Recognition of prefoldin subunit 1 by a nanobody

Target, prefoldin subunit 1: MSMNPEALQKLLIEMDNQLNVSRAELSMCNLQLDRVNTNLNLIHLTTKSLNKLCNTKDNEAVWQGIGKAFVKNDVNSYLKEMSQDEKEFSESKENLNKKKNYLETTLDKTLENMTQIVGNVKK

Starting binder, a 126-residue nanobody: EVQLVESGGGVVQPGGSLRLSCAASGFTLGDHVMYWYRQAAGIERELIASIGRRGGKSYVDSVKGRFTISRDNSENTMYLQMNSLRAEDTGLYYCAKLQSSDFSFLDQLLTGDLVWGQGTLVTVSS

Computed backbone of the complex, before any changes:
């Protein structure tokens, strides 16, 4: 209770600005998580299809999509490549979830502090 | 439609206790920061407590240690346990939530542009 009204108002505005930044970062983080989950689902489905439809014992030749083109590859090399991609996307998912938790915690704590200040000052 | 309905108000002697309820419909209460306000006659509504999405609680100094905010997400209901009631706690008690997370939280709190319930009356008198 040692701050003058102008300093307190500036503190509240800074807290509100931090809330706005954290909300924007959280929205972006959720979009990135959606992209990662979509890629992981595609990898899972493709891996299942290759294991069910191809002769992995004979290392059957398959056509691998690489965007607007297909390349010939053996099924075991394709499966290995997808396993590496799955690992990379899973690591990205883990990091994004940690960032999400940090952003949610920051949002909640900042709003709690701002709420207490507003409640005590406004009345 | 989003609605908040308070209940549990009544007449109580000083030092007594009451438990208020806020039943929410049209939204999931646990996904939002929820607030309790009160209004004495002739005064603007004052914020007294909040509970965050992750369960963090905040209280104004005048009620800290006497009031406890809580919620039951399975019943979509928020509560305010009021202990050691005083005559100055008399008033109409409202639950509220922010209108939108897309707008300034500070502006909504300062202007009172929130989603409000209809209120429940608490009278503390001997």
């Amino acid at each position: 209770m040692s701050m003058n009204p102008e300093a307190l108002q500036k503190l509240l505005i800074e807290m509100d600005n931090q809330l706005n930044v954290s909300r924007a970062e959280l929205s972006m983080c959720n979009l990135q998580l959606d992209r990662v989950n979509t890629n992981l689902n595609l990898i899972h489905l493709t891996t299942k299809s290759l294991n069910k439809l191809c002769n992995t014992k004979d290392n059957e030749a398959v056509w691998q999509g690489i965007g607007k083109a297909f390349v010939k590859n053996d099924v075991n090399s394709y499966l290995k490549e997808m396993s590496q991609d799955e690992k990379e996307f899973s690591e990205s998912k883990e990091n994004l979830n940690k960032k999400k938790n940090y952003l949610e915690t920051t949002l909640d704590k900042t709003l709690e502090n701002m709420t207490q200040i507003v409640g005590n000052v406004k009345k | 439609e989003v609605q908040l309905v308070e209940s549990g108000g009544g007449v109580v002697q000083p030092g007594g206790s009451l438990r208020l309820s806020c039943a929410a419909s049209g939204f999931t209460l646990g996904d939002h920061v929820m607030y309790w306000y009160r209004q004495a006659a002739g005064i603007e509504r004052e914020l007294i407590a909040s509970i965050g999405r992750r369960g963090g609680k905040s209280y104004v100094d005048s009620v800290k240690g006497r009031f406890t905010i809580s919620r039951d997400n399975s019943e979509n209901t928020m509560y305010l346990q009021m202990n050691s009631l005083r005559a100055e706690d008399t008033g109409l008690y409202y639950c509220a939530k922010l209108q939108s997370s897309d707008f300034s939280f500070l502006d909504q709190l300062l202007t009172g542009d929130l989603v409000w319930g209809q209120g429940t009356l608490v009278t503390v008198s001997s």

The site was largely helical and joined two stretches of the target, L12 to R23 and N101 to K123. It mixed nonpolar side chains (L12, I13, L19, L111, M114, V118) with acidic ones (D16, E104, D108, E112). The binder's CDR3 reached across both stretches, CDR2 faced the region around target D108, and framework residues lay along target T115 to K123. Numbering is sequential along each chain and follows no antibody scheme.

All structures and binding outcomes described here were computed, not measured. Each mutant was built from, and compared with, the incumbent, meaning the best design up to that point.

1. The binder was altered by F103→W and F105→V, both in CDR3, and its predicted grip on the target was tightened. F105 had rested against target L19, R23 and L111. Valine kept these partners, added target M114 and formed a main-chain hydrogen bond to target D16. Position 103 only grazed target R23 with either ring. Elsewhere, binder S50 gained a hydrogen bond to target T115, while binder R53 lost its salt bridge to target D108. The smaller valine may have let the loop sit closer, although neither mutation was tested alone. Both were carried forward.

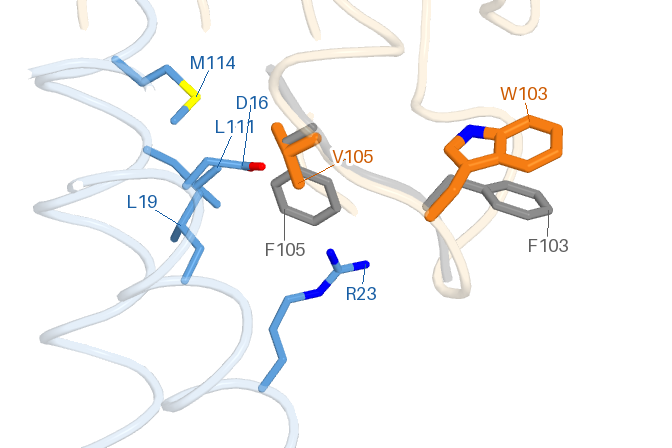
F105→V and F103→W near target D16, L19, R23, L111 and M114, with old side chains in gray, new ones in orange and target residues in blue. Each close-up shows one of several predicted models, with close polar atoms joined by dashes; the text follows the consensus of the predictions, so the two can differ.

2. There was reason to expect that L106→D, in CDR3, made binding far weaker. The leucine had nestled among target L12, I13, D16 and M114, with its backbone hydrogen-bonded to D16. No reliable complex could be modelled for the mutant. A carboxylate was probably costly to bury among nonpolar groups, especially beside another acid.

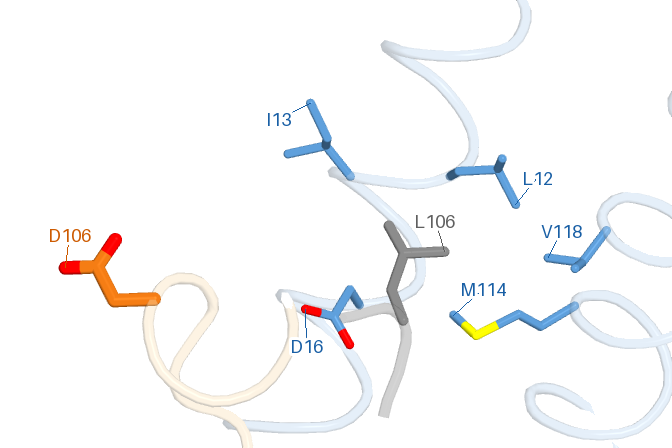
L106→D laid onto the incumbent's pose, with target L12, I13, D16, M114 and V118.

3. In terms of predicted binding, K57→N in CDR2 with S104→K in CDR3 was a step backward from the incumbent. Position 57 lost its main-chain hydrogen bond to target E112. S104 had hydrogen-bonded to target D16, but lysine found no lasting partner despite its complementary charge. A short hydroxyl may have suited that distance better, though the effects of the two mutations could not be separated.

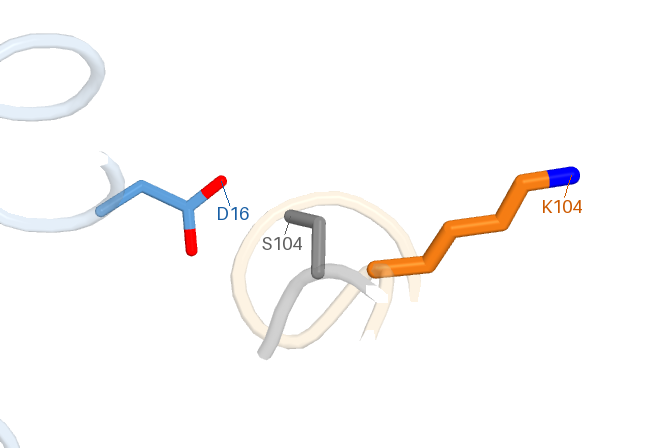
S104→K beside target D16.

4. Introduced together, G52→Y and G55→R in CDR2 and S104→Y and V105→R in CDR3 gave a computed affinity that was severely compromised. Both glycines had lain at the edge of target D108, while S104 and V105 had bonded to target D16. The mutant could not be placed with confidence. Arginine at 105 would have brought charge against target L19 and L111 and close to target R23, a plausible liability among four enlargements.

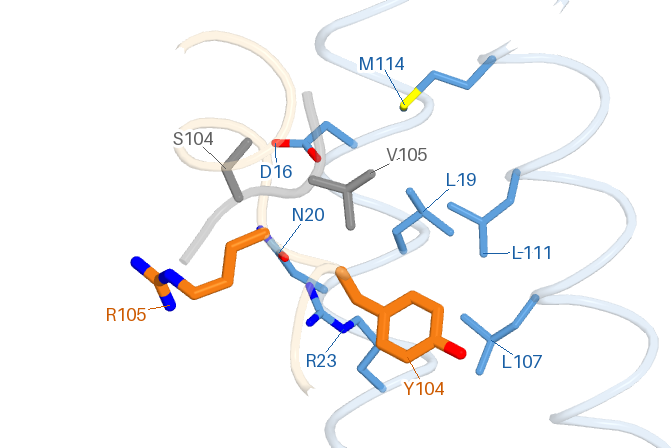
S104→Y and V105→R laid onto the incumbent's pose, near target D16, L19, R23 and L111.

5. When edited by G52→K and L106→W, the binder was predicted to bind much less strongly. No dependable bound arrangement emerged. The space that L106 had filled between target L12, I13 and M114 may have been too small for an indole ring, but the new lysine near target D108 could also have contributed.

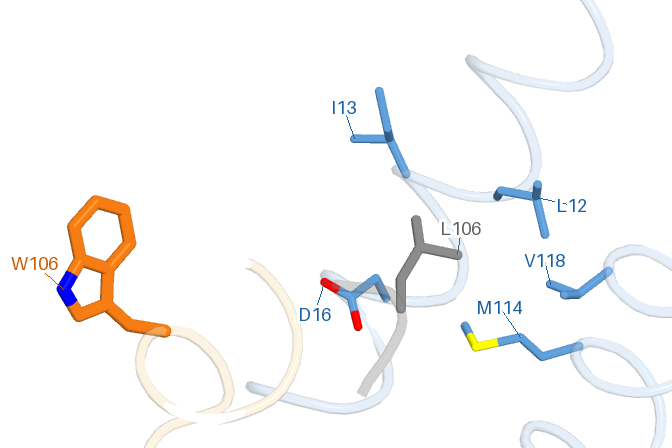
L106→W superimposed on the incumbent's pose, with target L12, I13, D16, M114 and V118.

6. Swapped into the incumbent, K57→Y impaired modelled binding. Tyrosine preserved the backbone hydrogen bond to target E112, so its own contacts did not explain the decline. Nearby, however, hydrogen bonds from binder S50 to target T115 and from the binder R53 backbone to target D108 disappeared, while binder R54 gained one to target T105. The ring may have shifted CDR2 unfavorably.

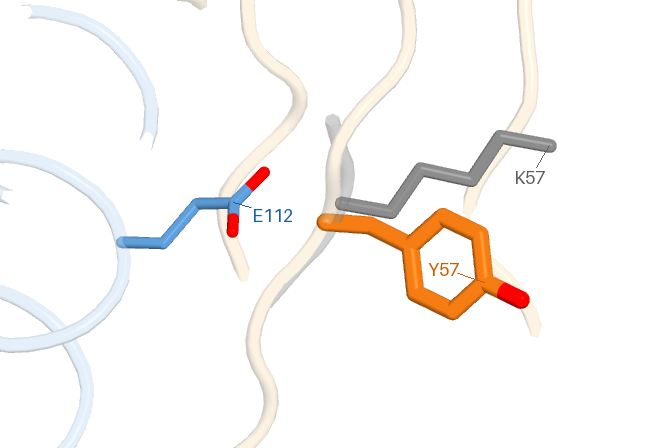
K57→Y beside target E112.

7. The binder was altered by V33→T in CDR1, G55→N and S58→M in CDR2, and L106→I in CDR3. Its predicted grip was thereby loosened. T33 still leaned on target L111, and N55 made no persistent contact. M58 lay against target T115 and Q116 but lacked serine's hydrogen bonds to target E112 and Q116. I106 retained most of leucine's partners but no longer reached target I13. Side-chain shape may therefore have mattered at 106, although the loss belonged to the whole set.

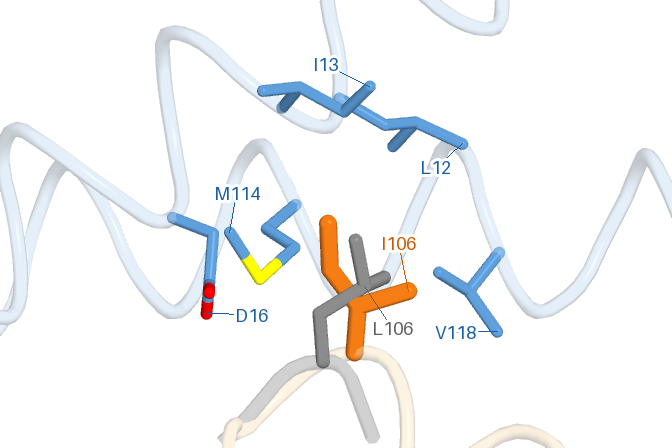
L106→I with target L12, I13, D16, M114 and V118.

8. G56→P in CDR2 and S104→R in CDR3 were expected to make binding far weaker. G56 had skimmed target D108 and E112, and S104 had bonded to target D16. The mutant yielded no trustworthy complex. Proline may have distorted a turn that relied on glycine's flexibility, or arginine may have been too long for the serine's place.

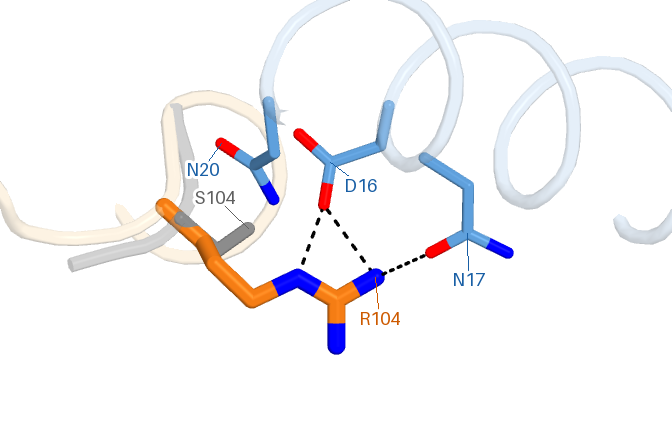
S104→R near target D16, N17 and N20.

9. For computed binding, the combination of S50→H, G52→M and S58→H in CDR2 with V105→Y in CDR3 was neither a clear gain nor a clear loss. H50 still touched target T115 but lost the hydrogen bond, and Y105 gave up target M114 and the backbone bond to target D16. Meanwhile M52 settled against target D108 and E112, H58 hydrogen-bonded to E112, and binder Y35 picked up a bond to T115. These exchanges appeared to cancel, and the incumbent stayed.

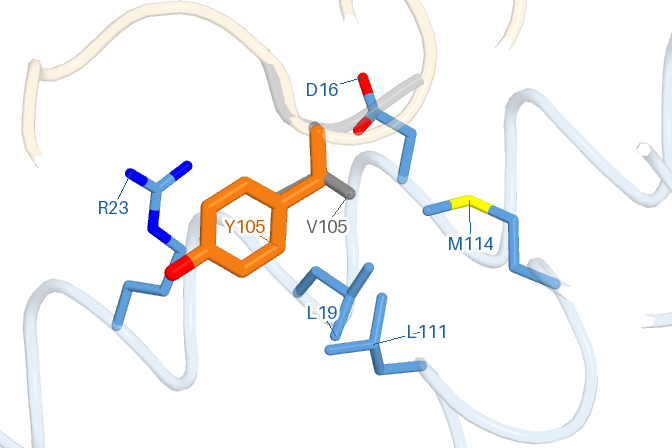
V105→Y with target D16, L19, R23, L111 and M114.

10. Introduced alone, K57→I gave a predicted affinity that was essentially conserved. Isoleucine lost the main-chain bond to target E112 and only brushed that residue, while binder R54 traded its backbone bond to target D108 for a salt bridge. Positive charge at 57 thus seemed dispensable, even facing an acidic surface. The mutation was not retained.

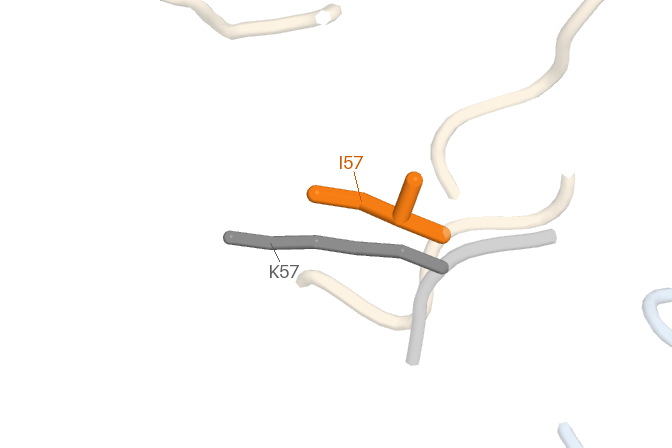
K57→I, with no target residue close enough to be drawn.

11. With Y35→W in CDR1 and L106→D in CDR3, the binder was computed to bind far less strongly. Y35 had made only glancing contact with target L111 and T115, whereas L106 had linked both stretches of the site. As in mutant 2, no convincing complex was found. The aspartate could have accounted for this by itself, leaving the effect of tryptophan unknown.

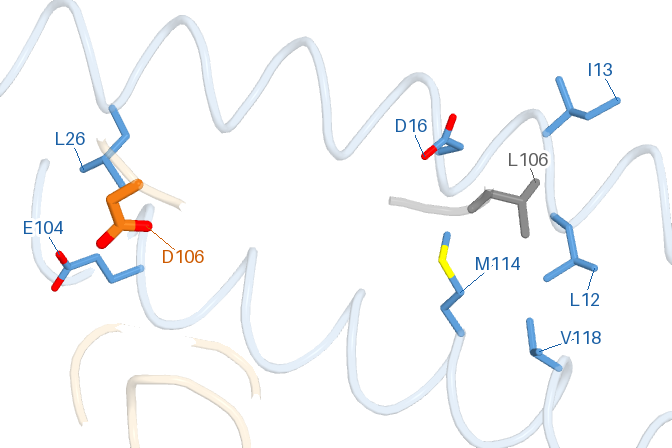
L106→D laid onto the incumbent's pose, with target residues including L12, I13, D16 and M114.

12. Placed in the incumbent, S58→T in CDR2 and S100→R, L106→V and L109→K in CDR3 greatly impaired predicted binding. Both leucines had pressed against target M114, S100 had lain just within reach of target R23, and S58 had bonded to target E112 and Q116. The mutant's position on the target was unresolved. Shortening one leucine and charging the other probably eroded the nonpolar contact, and R100 may have been repelled by R23.

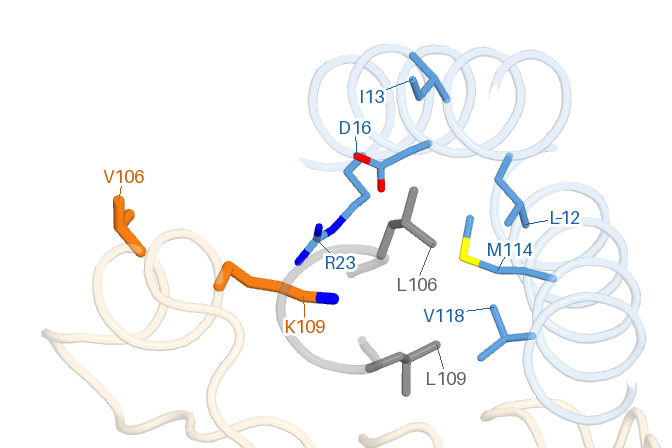
L106→V and L109→K superimposed on the incumbent's pose, near target L12, I13, M114 and V118.

13. The binder was altered by S58→G in CDR2, which tightened its modelled grip. Serine had hydrogen-bonded to target Q116 and the target E112 backbone, whereas glycine scarcely met target E112 and T115. Binder K57 and Y59 also lost main-chain bonds. Farther along, binder D61 gained a hydrogen bond to target N120, and the binder L110 backbone gained one to target K122. The local contacts did not explain the improvement, which may have come from a reseating of the nanobody. This mutant became the incumbent.

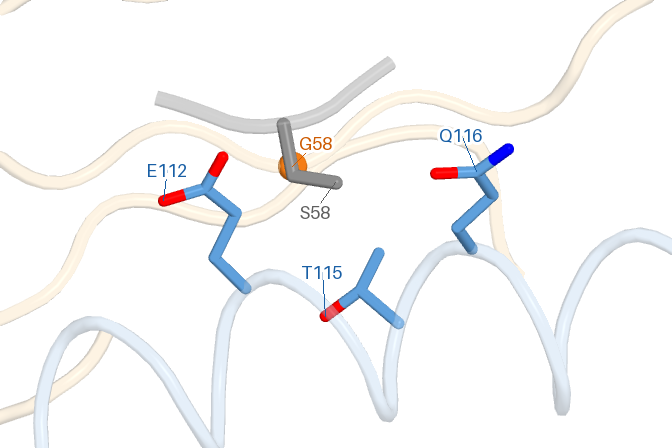
S58→G with target E112, T115 and Q116.

14. There was reason to expect that S50→L, R54→N and G55→N in CDR2, with L110→Y in CDR3, made binding much weaker. Each replaced residue had supplied a hydrogen bond: S50 to target T115, R54 to target N101, and the backbones of G55 and L110 to target D108 and K122, respectively. R54 had also formed a salt bridge with target E104. No reliable complex remained, perhaps because several polar attachments were disturbed at once.

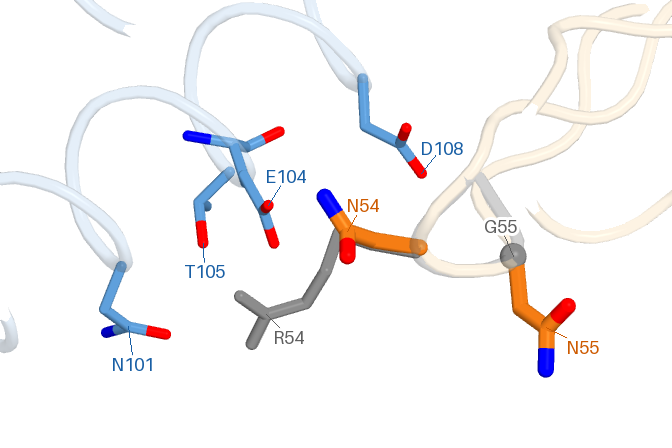
R54→N and G55→N laid onto the incumbent's pose, with target N101, E104, T105 and D108.

15. In terms of predicted binding, R54→S alone was a step backward. Serine kept the packing and main-chain bond to target D108, but lost the salt bridge to target E104 and the hydrogen bond to target N101. Arginine's value therefore seemed to lie in its reach and its charged tip, which let it engage successive turns of the helix.

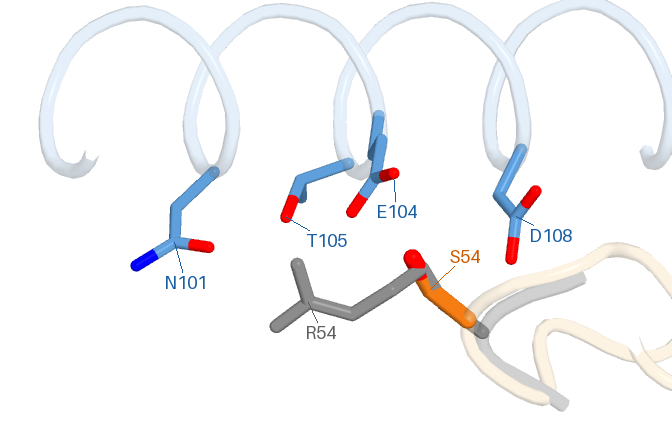
R54→S with target N101, E104, T105 and D108.

16. Introduced into the binder, G52→T, K57→T and G58→S in CDR2 and S101→E in CDR3 gave a computed affinity that was improved. T52 fitted against target D108 and L111, where glycine had offered almost nothing. The restored S58 again bonded to the target E112 backbone. T57 remained marginal, and E101 kept the main-chain bond to target R23 without forming a salt bridge. Binder R54 gained a hydrogen bond to target T105, although binder residues 53 to 55 lost their backbone bonds to D108. Filling the gap at 52 was a plausible benefit, but no mutant isolated it. All four mutations were carried forward.

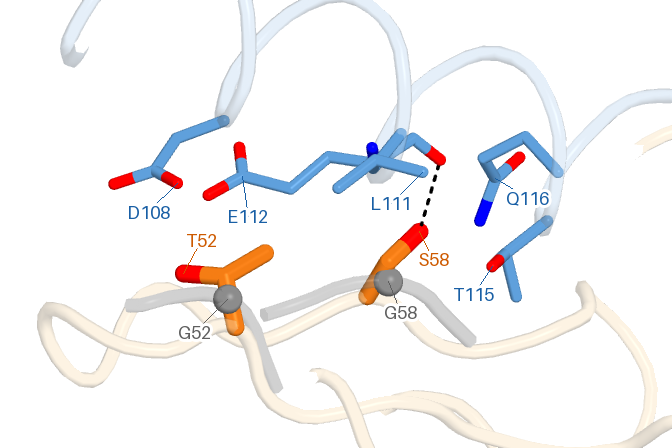
G58→S and G52→T with target D108, L111, E112, T115 and Q116.

17. Once edited by S50→T, T57→K and S58→R in CDR2 and D102→E in CDR3, the binder was predicted to bind far less strongly. R58 formed a salt bridge with target E112 and a hydrogen bond to target N113, but lost serine's bond to the E112 backbone and its packing on target T115. T50 also largely let go of T115, and binder T52 left target L111. Positions 57 and 102 stayed peripheral. The new ion pair apparently could not repay the loss of close fit along the helix.

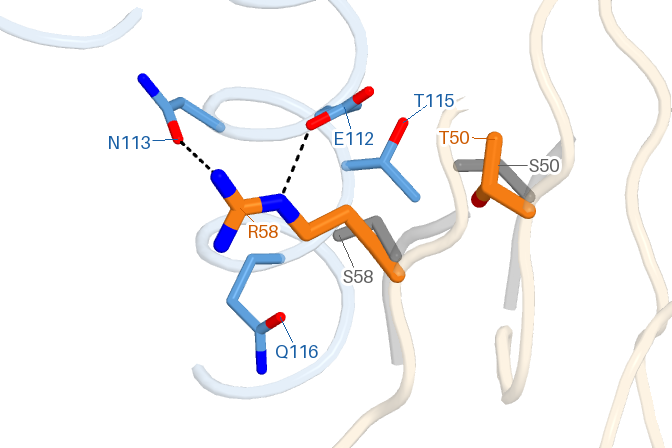
S58→R and S50→T with target E112, N113, T115 and Q116.

18. Swapped into the incumbent, G56→D in CDR2 impaired computed binding. Glycine had hardly met target E112. Aspartate lay against it, bringing a negative charge close to both target D108 and E112. Repulsion probably outweighed the new salt bridge from binder R54 to D108 and the new hydrogen bond from binder S58 to target Q116.

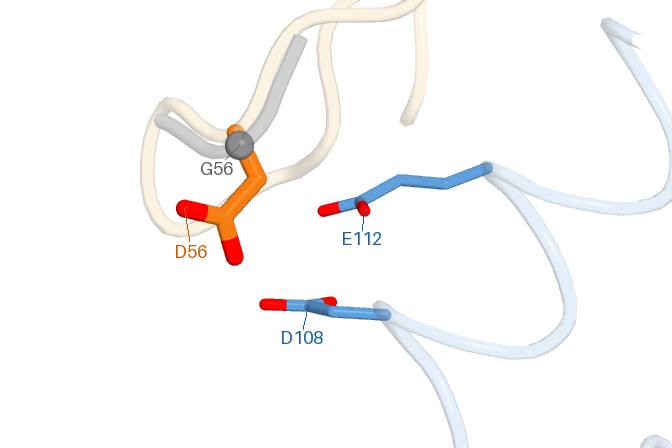
G56→D with target D108 and E112.

The best design overall was mutant 16, which differed from the start by G52→T, K57→T, S101→E, F103→W and F105→V. It was predicted to bind far better than the starting nanobody, and its interface was modelled with moderate confidence.

Final binder: EVQLVESGGGVVQPGGSLRLSCAASGFTLGDHVMYWYRQAAGIERELIASITRRGGTSYVDSVKGRFTISRDNSENTMYLQMNSLRAEDTGLYYCAKLQSEDWSVLDQLLTGDLVWGQGTLVTVSS

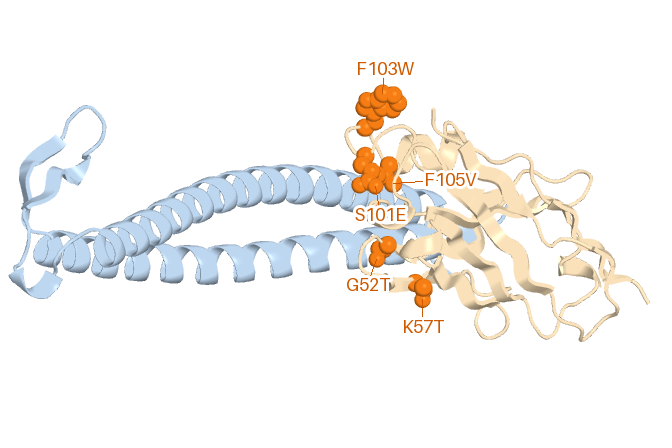
The whole final complex, with the target in pale blue, the binder in pale orange and the side chains that differ from the start as orange spheres.

The predictions favored a binder that covered target L12, I13, L19, L111 and M114 with aliphatic CDR3 side chains: valine at 105 and leucine at 106 and 109. Aspartate at 106 was severely damaging by itself, and every other replacement there occurred in a poorer mutant. Position 105 seemed more tolerant, accepting tyrosine in one combination. Beside this patch, the predictions favored a small hydrogen-bonding residue at binder 104 for target D16, although bulkier ones were tried only alongside other mutations.

In CDR2, they favored a long, basic R54 for target N101 and E104, serine at 50 for target T115 and, as part of a set, threonine at 52 against target D108 and L111. The best designs had glycine or serine at 58. Position 57 needed no charge, though tyrosine was disfavored there. Binder V33 and framework residues L47, V60 and D61 completed the surface along target L111 to N120. The predictions argued against burying charge in the nonpolar patch, against placing an acid beside target D108 and E112, and against trading a close fit for an extra salt bridge.